# Editing a minibinder against a DUF1670 protein

The target, a DUF1670 domain-containing protein from Methanomicrobia: MERTQLFYRAVKSNIPPGVKTDEMSFKTVKLTIFSEDDVEDAKKSQKELLKNRIVRLTNEALEQGTLLTQADLSILLNASIKTIGRHIKQLLEEDIIVPTRGNRMDIGPGTSHKAKIVELYLKGYEFTDIKRNTRHSSESIARYLKEFARVAALHKEGYSLGQIRRITEHSERLVKEYLGLYERYKNAEDCKQRLGEILSRYSREKNLGVERARAKGVT

The starting binder, 63 residues long: MSKKEFAEALKKFLKEFRKQAKKIFKKNSKKKGKSYTDQRRAFIRVIRVFNRLFKKFIRKALK

Predicted structure:
Amino acid sequence: MERTQLFYRAVKSNIPPGVKTDEMSFKTVKLTIFSEDDVEDAKKSQKELLKNRIVRLTNEALEQGTLLTQADLSILLNASIKTIGRHIKQLLEEDIIVPTRGNRMDIGPGTSHKAKIVELYLKGYEFTDIKRNTRHSSESIARYLKEFARVAALHKEGYSLGQIRRITEHSERLVKEYLGLYERYKNAEDCKQRLGEILSRYSREKNLGVERARAKGVT
Amino acid sequence: MSKKEFAEALKKFLKEFRKQAKKIFKKNSKKKGKSYTDQRRAFIRVIRVFNRLFKKFIRKALK
């Protein structure tokens, strides 16, 4: 699949609200400005295209430890701040996770988009349903399932939370969310088949993940 | 548009974008464009190029 990524300087997610612009700390992150999914969304409407691009960019930024502002999105998407704000409001009303600097406290303590996606899969939803409910691409969904399986496999091997964080390079919050899903669904009759499927499917990567940890694995 | 023609058009769009983006960033680096203001201006120009080429591609692909 074809995609285009650019490096963008964004505010670090750990900067408290109310800090002035000249006191902010920034980090360069890699953002996907084009994906082949954008073509399919454009076929539906410009509104759907913009909404899905907002969801992708904001979540990519957060995954890399930053938060985008509406001004950032205005630049990245070549749309007015008013248009961006209106679409973000609509997305939040749809119960879609759209992390920005302006709303980080409203979504920070709740379930992440990754945990939501994994939970829907464990409950038996198909990729098409998950895409509709979360506005994430099939590629993103598959990536998050792989990430979850890796965390769950390391947990079954007896690794601690801190060890899993270092091996996978995921945030403590994300690892805790994935482990919570594993514990919740490991004995759930309706879900354990799906859980077994993704753990079995990624067993070879479990071995690879352990090998990377011993070598101080990166990526 | 056929599946083959779409794939060719997509590759052509991305190749042209990468070419123009590379030119803009290269020109910026010659001006010691490591200042955040210069890097931001170069980035805005690249995004405008992207949107122009993307609109052209989408219009052709949907026809």

The binder's two helices lay across target strands and helices. The site offered hydrophobic side chains, including L6, I33, F34, V39, I75 and L76, alongside polar ones such as E36, R53 and N78.

Every structure and binding effect described here was computed, not measured. Each round edited the incumbent, the best design so far, and edits were kept only if the result surpassed it.

## Round 1: L14A+F17Y

In the first helix, binder L14 touched target E2 and F34, and F17 touched target T4, L6 and I33. The pair brought a large predicted loss. No reliable complex emerged. Alanine may have left a gap, or tyrosine's hydroxyl may have fitted poorly.

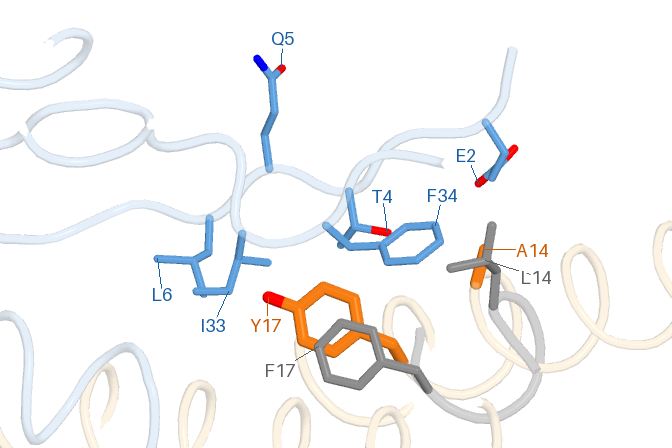
L14A+F17Y near target E2, T4, L6, I33 and F34, with old side chains gray, new ones orange and target residues blue. Only one of the repeated predictions is pictured each time, with dashes for its possible hydrogen bonds; only those that persist from model to model count as bonds in the text.

## Round 2: Y36W+F50L

In the second helix, binder Y36 rested on target R9, and F50 on target I33 and F34. The modelled interface deteriorated. W36 only grazed target F26, and L50 only grazed target L6. Binder I47 moved from target I33 to I75, and new contacts elsewhere apparently failed to compensate.

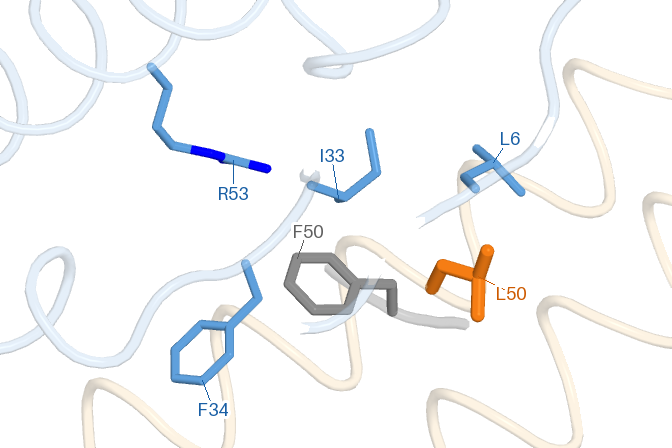
F50L with target L6, I33, F34 and R53.

## Round 3: F13L+I47V

Binder F13 lay against target F34, and I47 against target I33. The variant was a much poorer predicted binder, with no dependable placement. Both edits shrank hydrophobic side chains, so either could have loosened the fit.

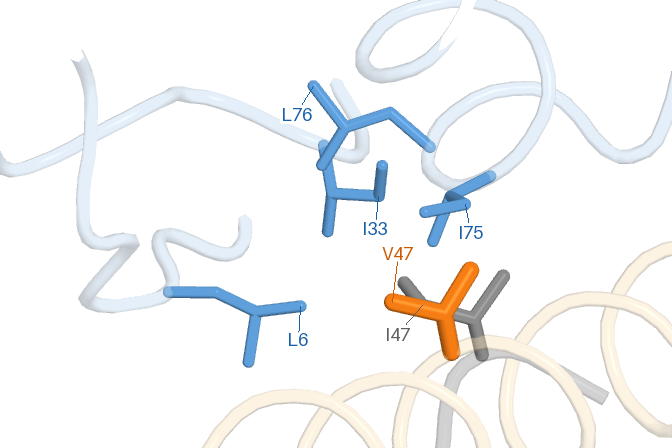
I47V with target L6, I33, I75 and L76.

## Round 4: K11E+I47Y

Binder K11 brushed target E2, while I47 touched target I33. Predicted binding was essentially unchanged, and the incumbent stayed. E11 made no lasting contact. Y47 reached target L6, Y8, I33 and L76 and hydrogen-bonded to L6's backbone, but first-helix contacts lost with target L6, F34 and E36 may have offset this.

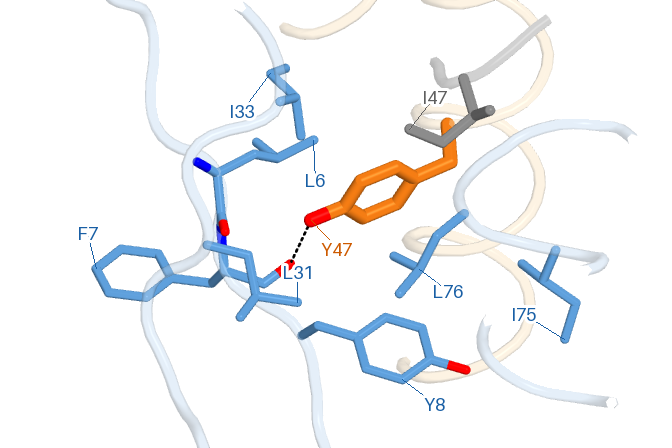
I47Y with target L6, Y8, I33 and L76.

## Round 5: F54Y+F57D

Binder F54 met target F34 and L49, and F57 met target V39. A large predicted loss followed, and the binder's position became uncertain. Both edits put polar groups against hydrophobic surface, where aspartate's charge would probably be especially costly.

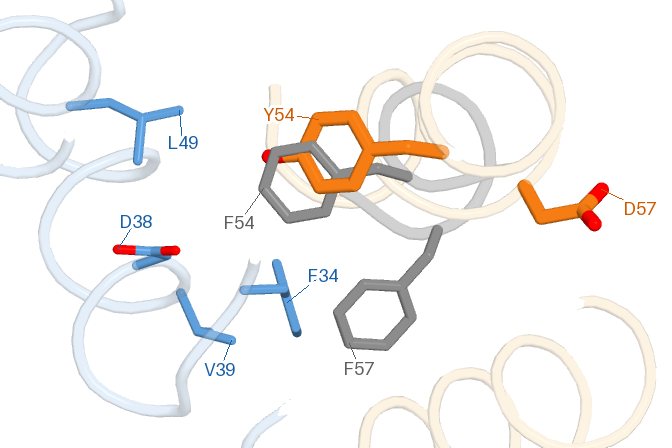
F54Y+F57D with target F34, D38, V39 and L49.

## Round 6: F17L+L62F

Binder F17 covered target T4, L6 and I33, while L62, near the chain's end, touched target K43. The modelled interface deteriorated sharply. Without a credible complex, the effects of removing one ring and adding another could not be separated.

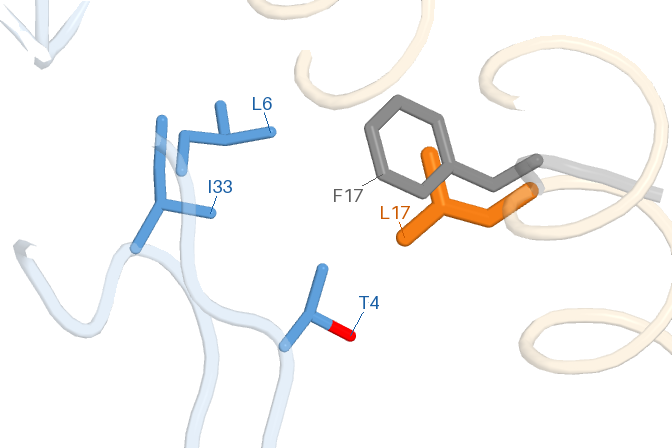
F17L with target T4, L6 and I33.

## Round 7: R18Q+F43L

Binder R18 hydrogen-bonded to the backbone of target R3, and F43 sat among target L6, Y8, I75 and L76. This was a better predicted binder and became the incumbent.

Q18 had no persistent partner, and L43 retained only target Y8. However, binder I47 gained target Y8 and I75, and N51 gained a hydrogen bond to target R53, while F17 and I47 left target I33. Leucine may have let the second helix settle differently, though neither edit was tested alone.

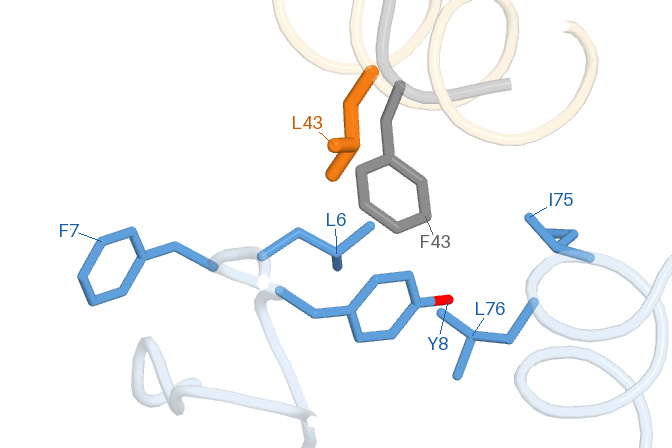
F43L with target L6, Y8, I75 and L76.

## Round 8: L10E+F57Y

Binder L10 touched target E2, F34 and E36, and F57 now touched target F34 and V39. The result was a large predicted loss, with no trustworthy arrangement. Glutamate may have been repelled by the acidic neighbours, and tyrosine's hydroxyl may have suited the nonpolar patch poorly.

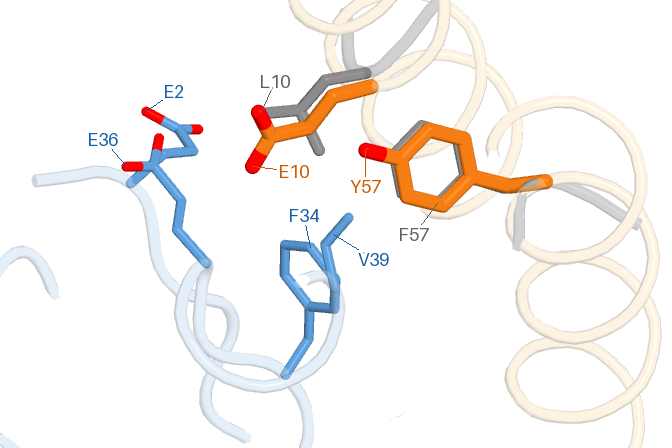
L10E+F57Y with target E2, F34, E36 and V39.

## Round 9: F50L+I58F

Binder F50 contacted target T4, I33 and F34, and I58 contacted target V39 and A42. The design was a far poorer predicted binder and could not be placed reliably. This second setback involving F50L suggested that the ring mattered, although crowding by F58 was also possible.

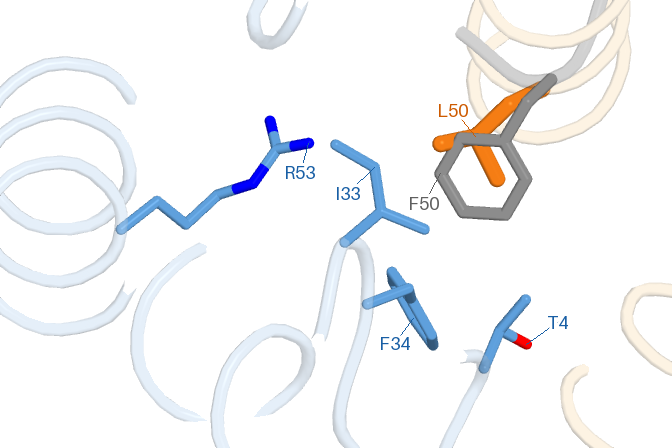
F50L with target T4, I33, F34 and R53.

## Round 10: L14H+I47V

Binder L14 lay beside target E2, and I47 against target Y8, I75 and L76. The modelled interface deteriorated greatly, leaving no convincing complex. Valine may have been too short, as suspected in round 3, but the more polar histidine could also have been responsible.

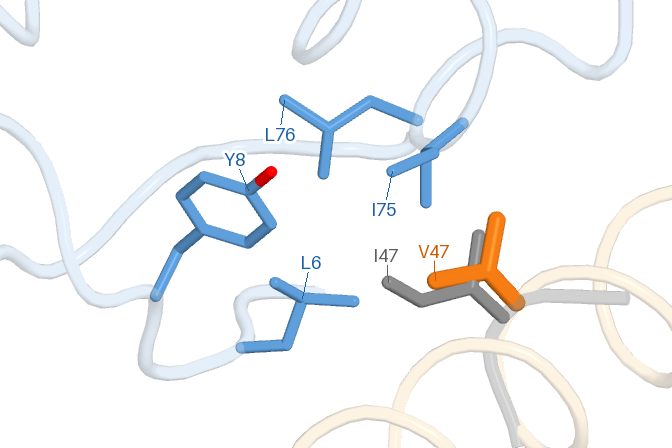
I47V with target L6, Y8, I75 and L76.

## Round 11: F13Y

Binder F13 rested on target F34. Adding a single hydroxyl caused a large predicted loss. Y13 held no stable target contact, and binder F57 lost target V39. The hydroxyl probably could not be accommodated, disturbing how both helices sat.

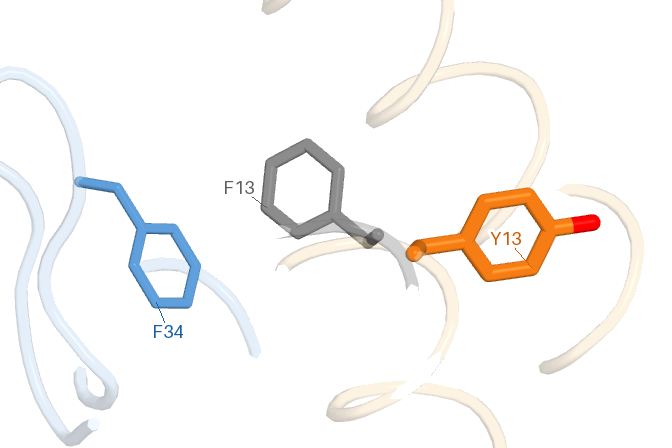
F13Y with target F34.

## Round 12: F13Y+R40K

Binder F13 touched target F34, while R40 skimmed target Y8 and I75. Together these edits gave a much poorer predicted binder, with no well-defined placement. F13Y alone had produced a large setback, so this said little about lysine beyond its offering no rescue.

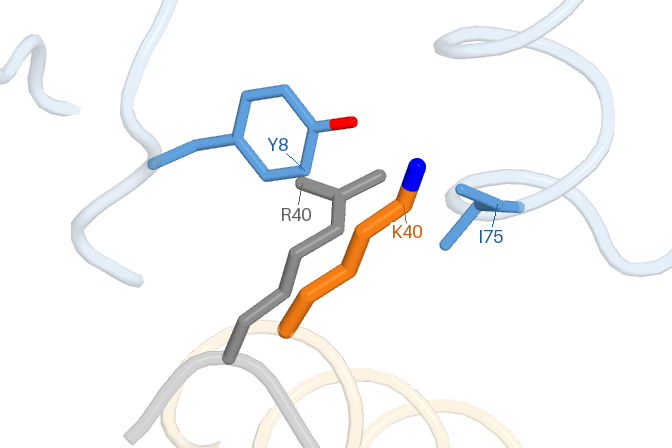
R40K with target Y8 and I75.

## Round 13: A7R+F17V

Binder A7 had no regular target partner, and F17 by now touched only target T4. The modelled interface improved, and both edits entered the incumbent.

R7 formed a salt bridge with target E36, while V17 made no sustained contact. The charge pair plausibly drove the gain, though it was not isolated. The ring at binder position 17 was evidently dispensable in this setting, which cautioned against blaming its replacement for rounds 1 and 6.

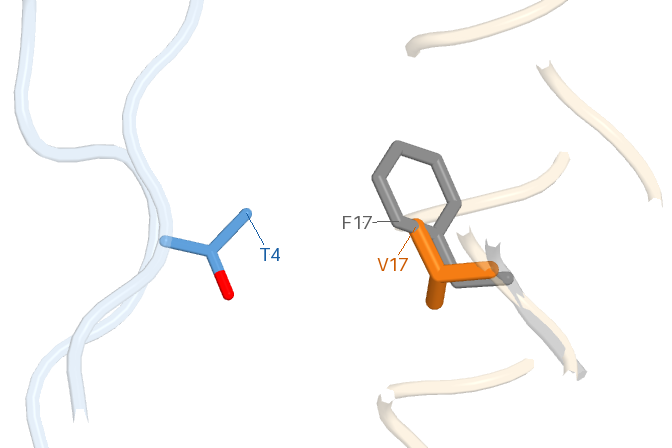
F17V with target T4.

## Round 14: N51I

Binder N51 hydrogen-bonded to target R53 and the backbone of L76, and touched N78. The edit produced a predicted loss. I51 only brushed target R53, L77 and N78, and binder I47, F54 and F57 also lost contacts. Isoleucine's side chain cannot form hydrogen bonds, which likely explained the decline.

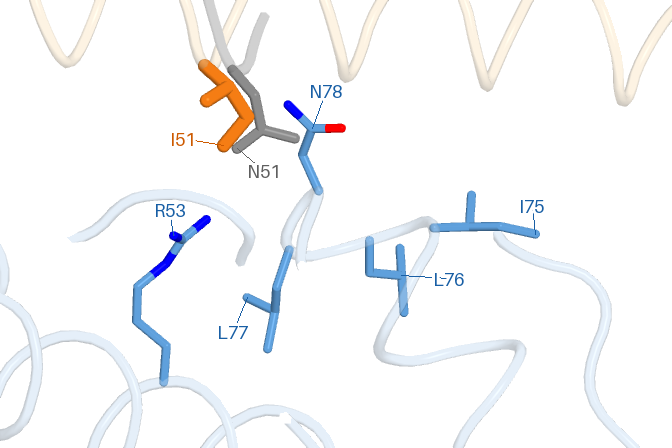
N51I with target R53, L76, L77 and N78.

## Round 15: N51H

The same binder asparagine, bonded to target R53 and the L76 backbone, became histidine. A predicted gain made this the new incumbent.

H51 kept the backbone bond and lay against target L77 and N78. The R53 bond disappeared, as did binder I47's contact with target Y8 and F57's with target F34. Histidine probably suited the spot by combining a hydrogen-bonding group with a broader packing surface.

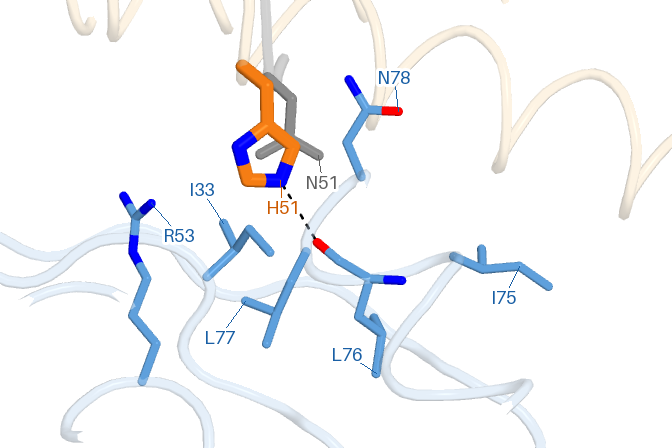
N51H with target R53, L76, L77 and N78.

## Round 16: H51N+F57Y

Binder H51 engaged the backbone of target L76 as well as L77 and N78, and F57 touched target V39. The modelled interface deteriorated severely.

N51 recovered its earlier hydrogen bonds, but Y57 hardly reached target V39, and binder F54 lost target R53. The drop exceeded what undoing round 15 would suggest, pointing to F57Y as a contributor.

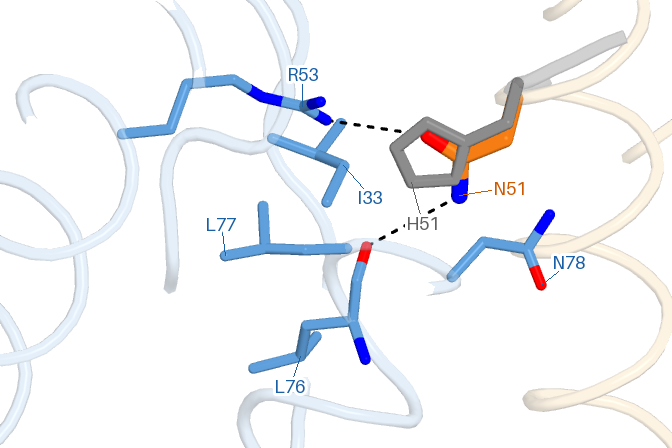
H51N with target R53, L76, L77 and N78.

## Round 17: H51L+I58A

Binder H51 bonded to the backbone of target L76, and I58 met target V39 and A42. The predicted loss was large, and no reliable complex remained. Leucine removed the hydrogen-bonding group and alanine removed hydrophobic bulk, so both may have contributed.

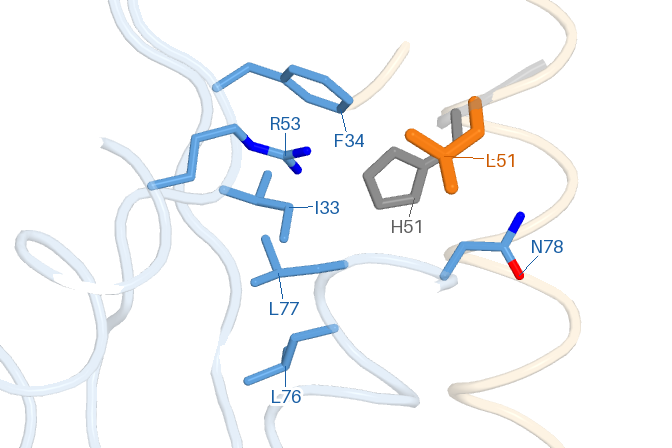
H51L with target R53, L76, L77 and N78.

## The resulting design

The best design came from round 15 and carried A7R+F17V+R18Q+F43L+N51H. It was a far better predicted binder than the start, with a confidently modelled interface.

Its sequence: MSKKEFREALKKFLKEVQKQAKKIFKKNSKKKGKSYTDQRRALIRVIRVFHRLFKKFIRKALK

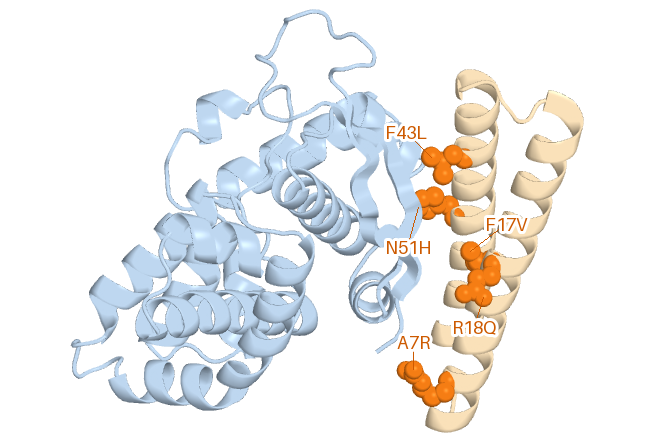
The whole final complex, with the target pale blue, the binder pale orange and side chains that differ from the start as orange spheres.

## What this target wants

The predictions favor a hydrophobic core around target F34, supplied by binder L10, F13, L14, F50 and F54, with binder F6, F57 and I58 covering target V39. Binder I47 covers target L6, I75 and L76, and leucine appears sufficient at position 43, beside target Y8.

Around that core, they favor a hydrogen-bond donor at binder position 51, facing the backbone of target L76, with histidine the best residue tried. Arginine at binder position 7, opposite target E36, also appears useful, while the original side chains at 17 and 18 seem replaceable.

The clearest things to avoid in the binder are tyrosine at 13 and a purely hydrophobic side chain at 51. Evidence from paired edits also argues against polar replacements at 57, an acid at 10, and smaller side chains at 47 and 50.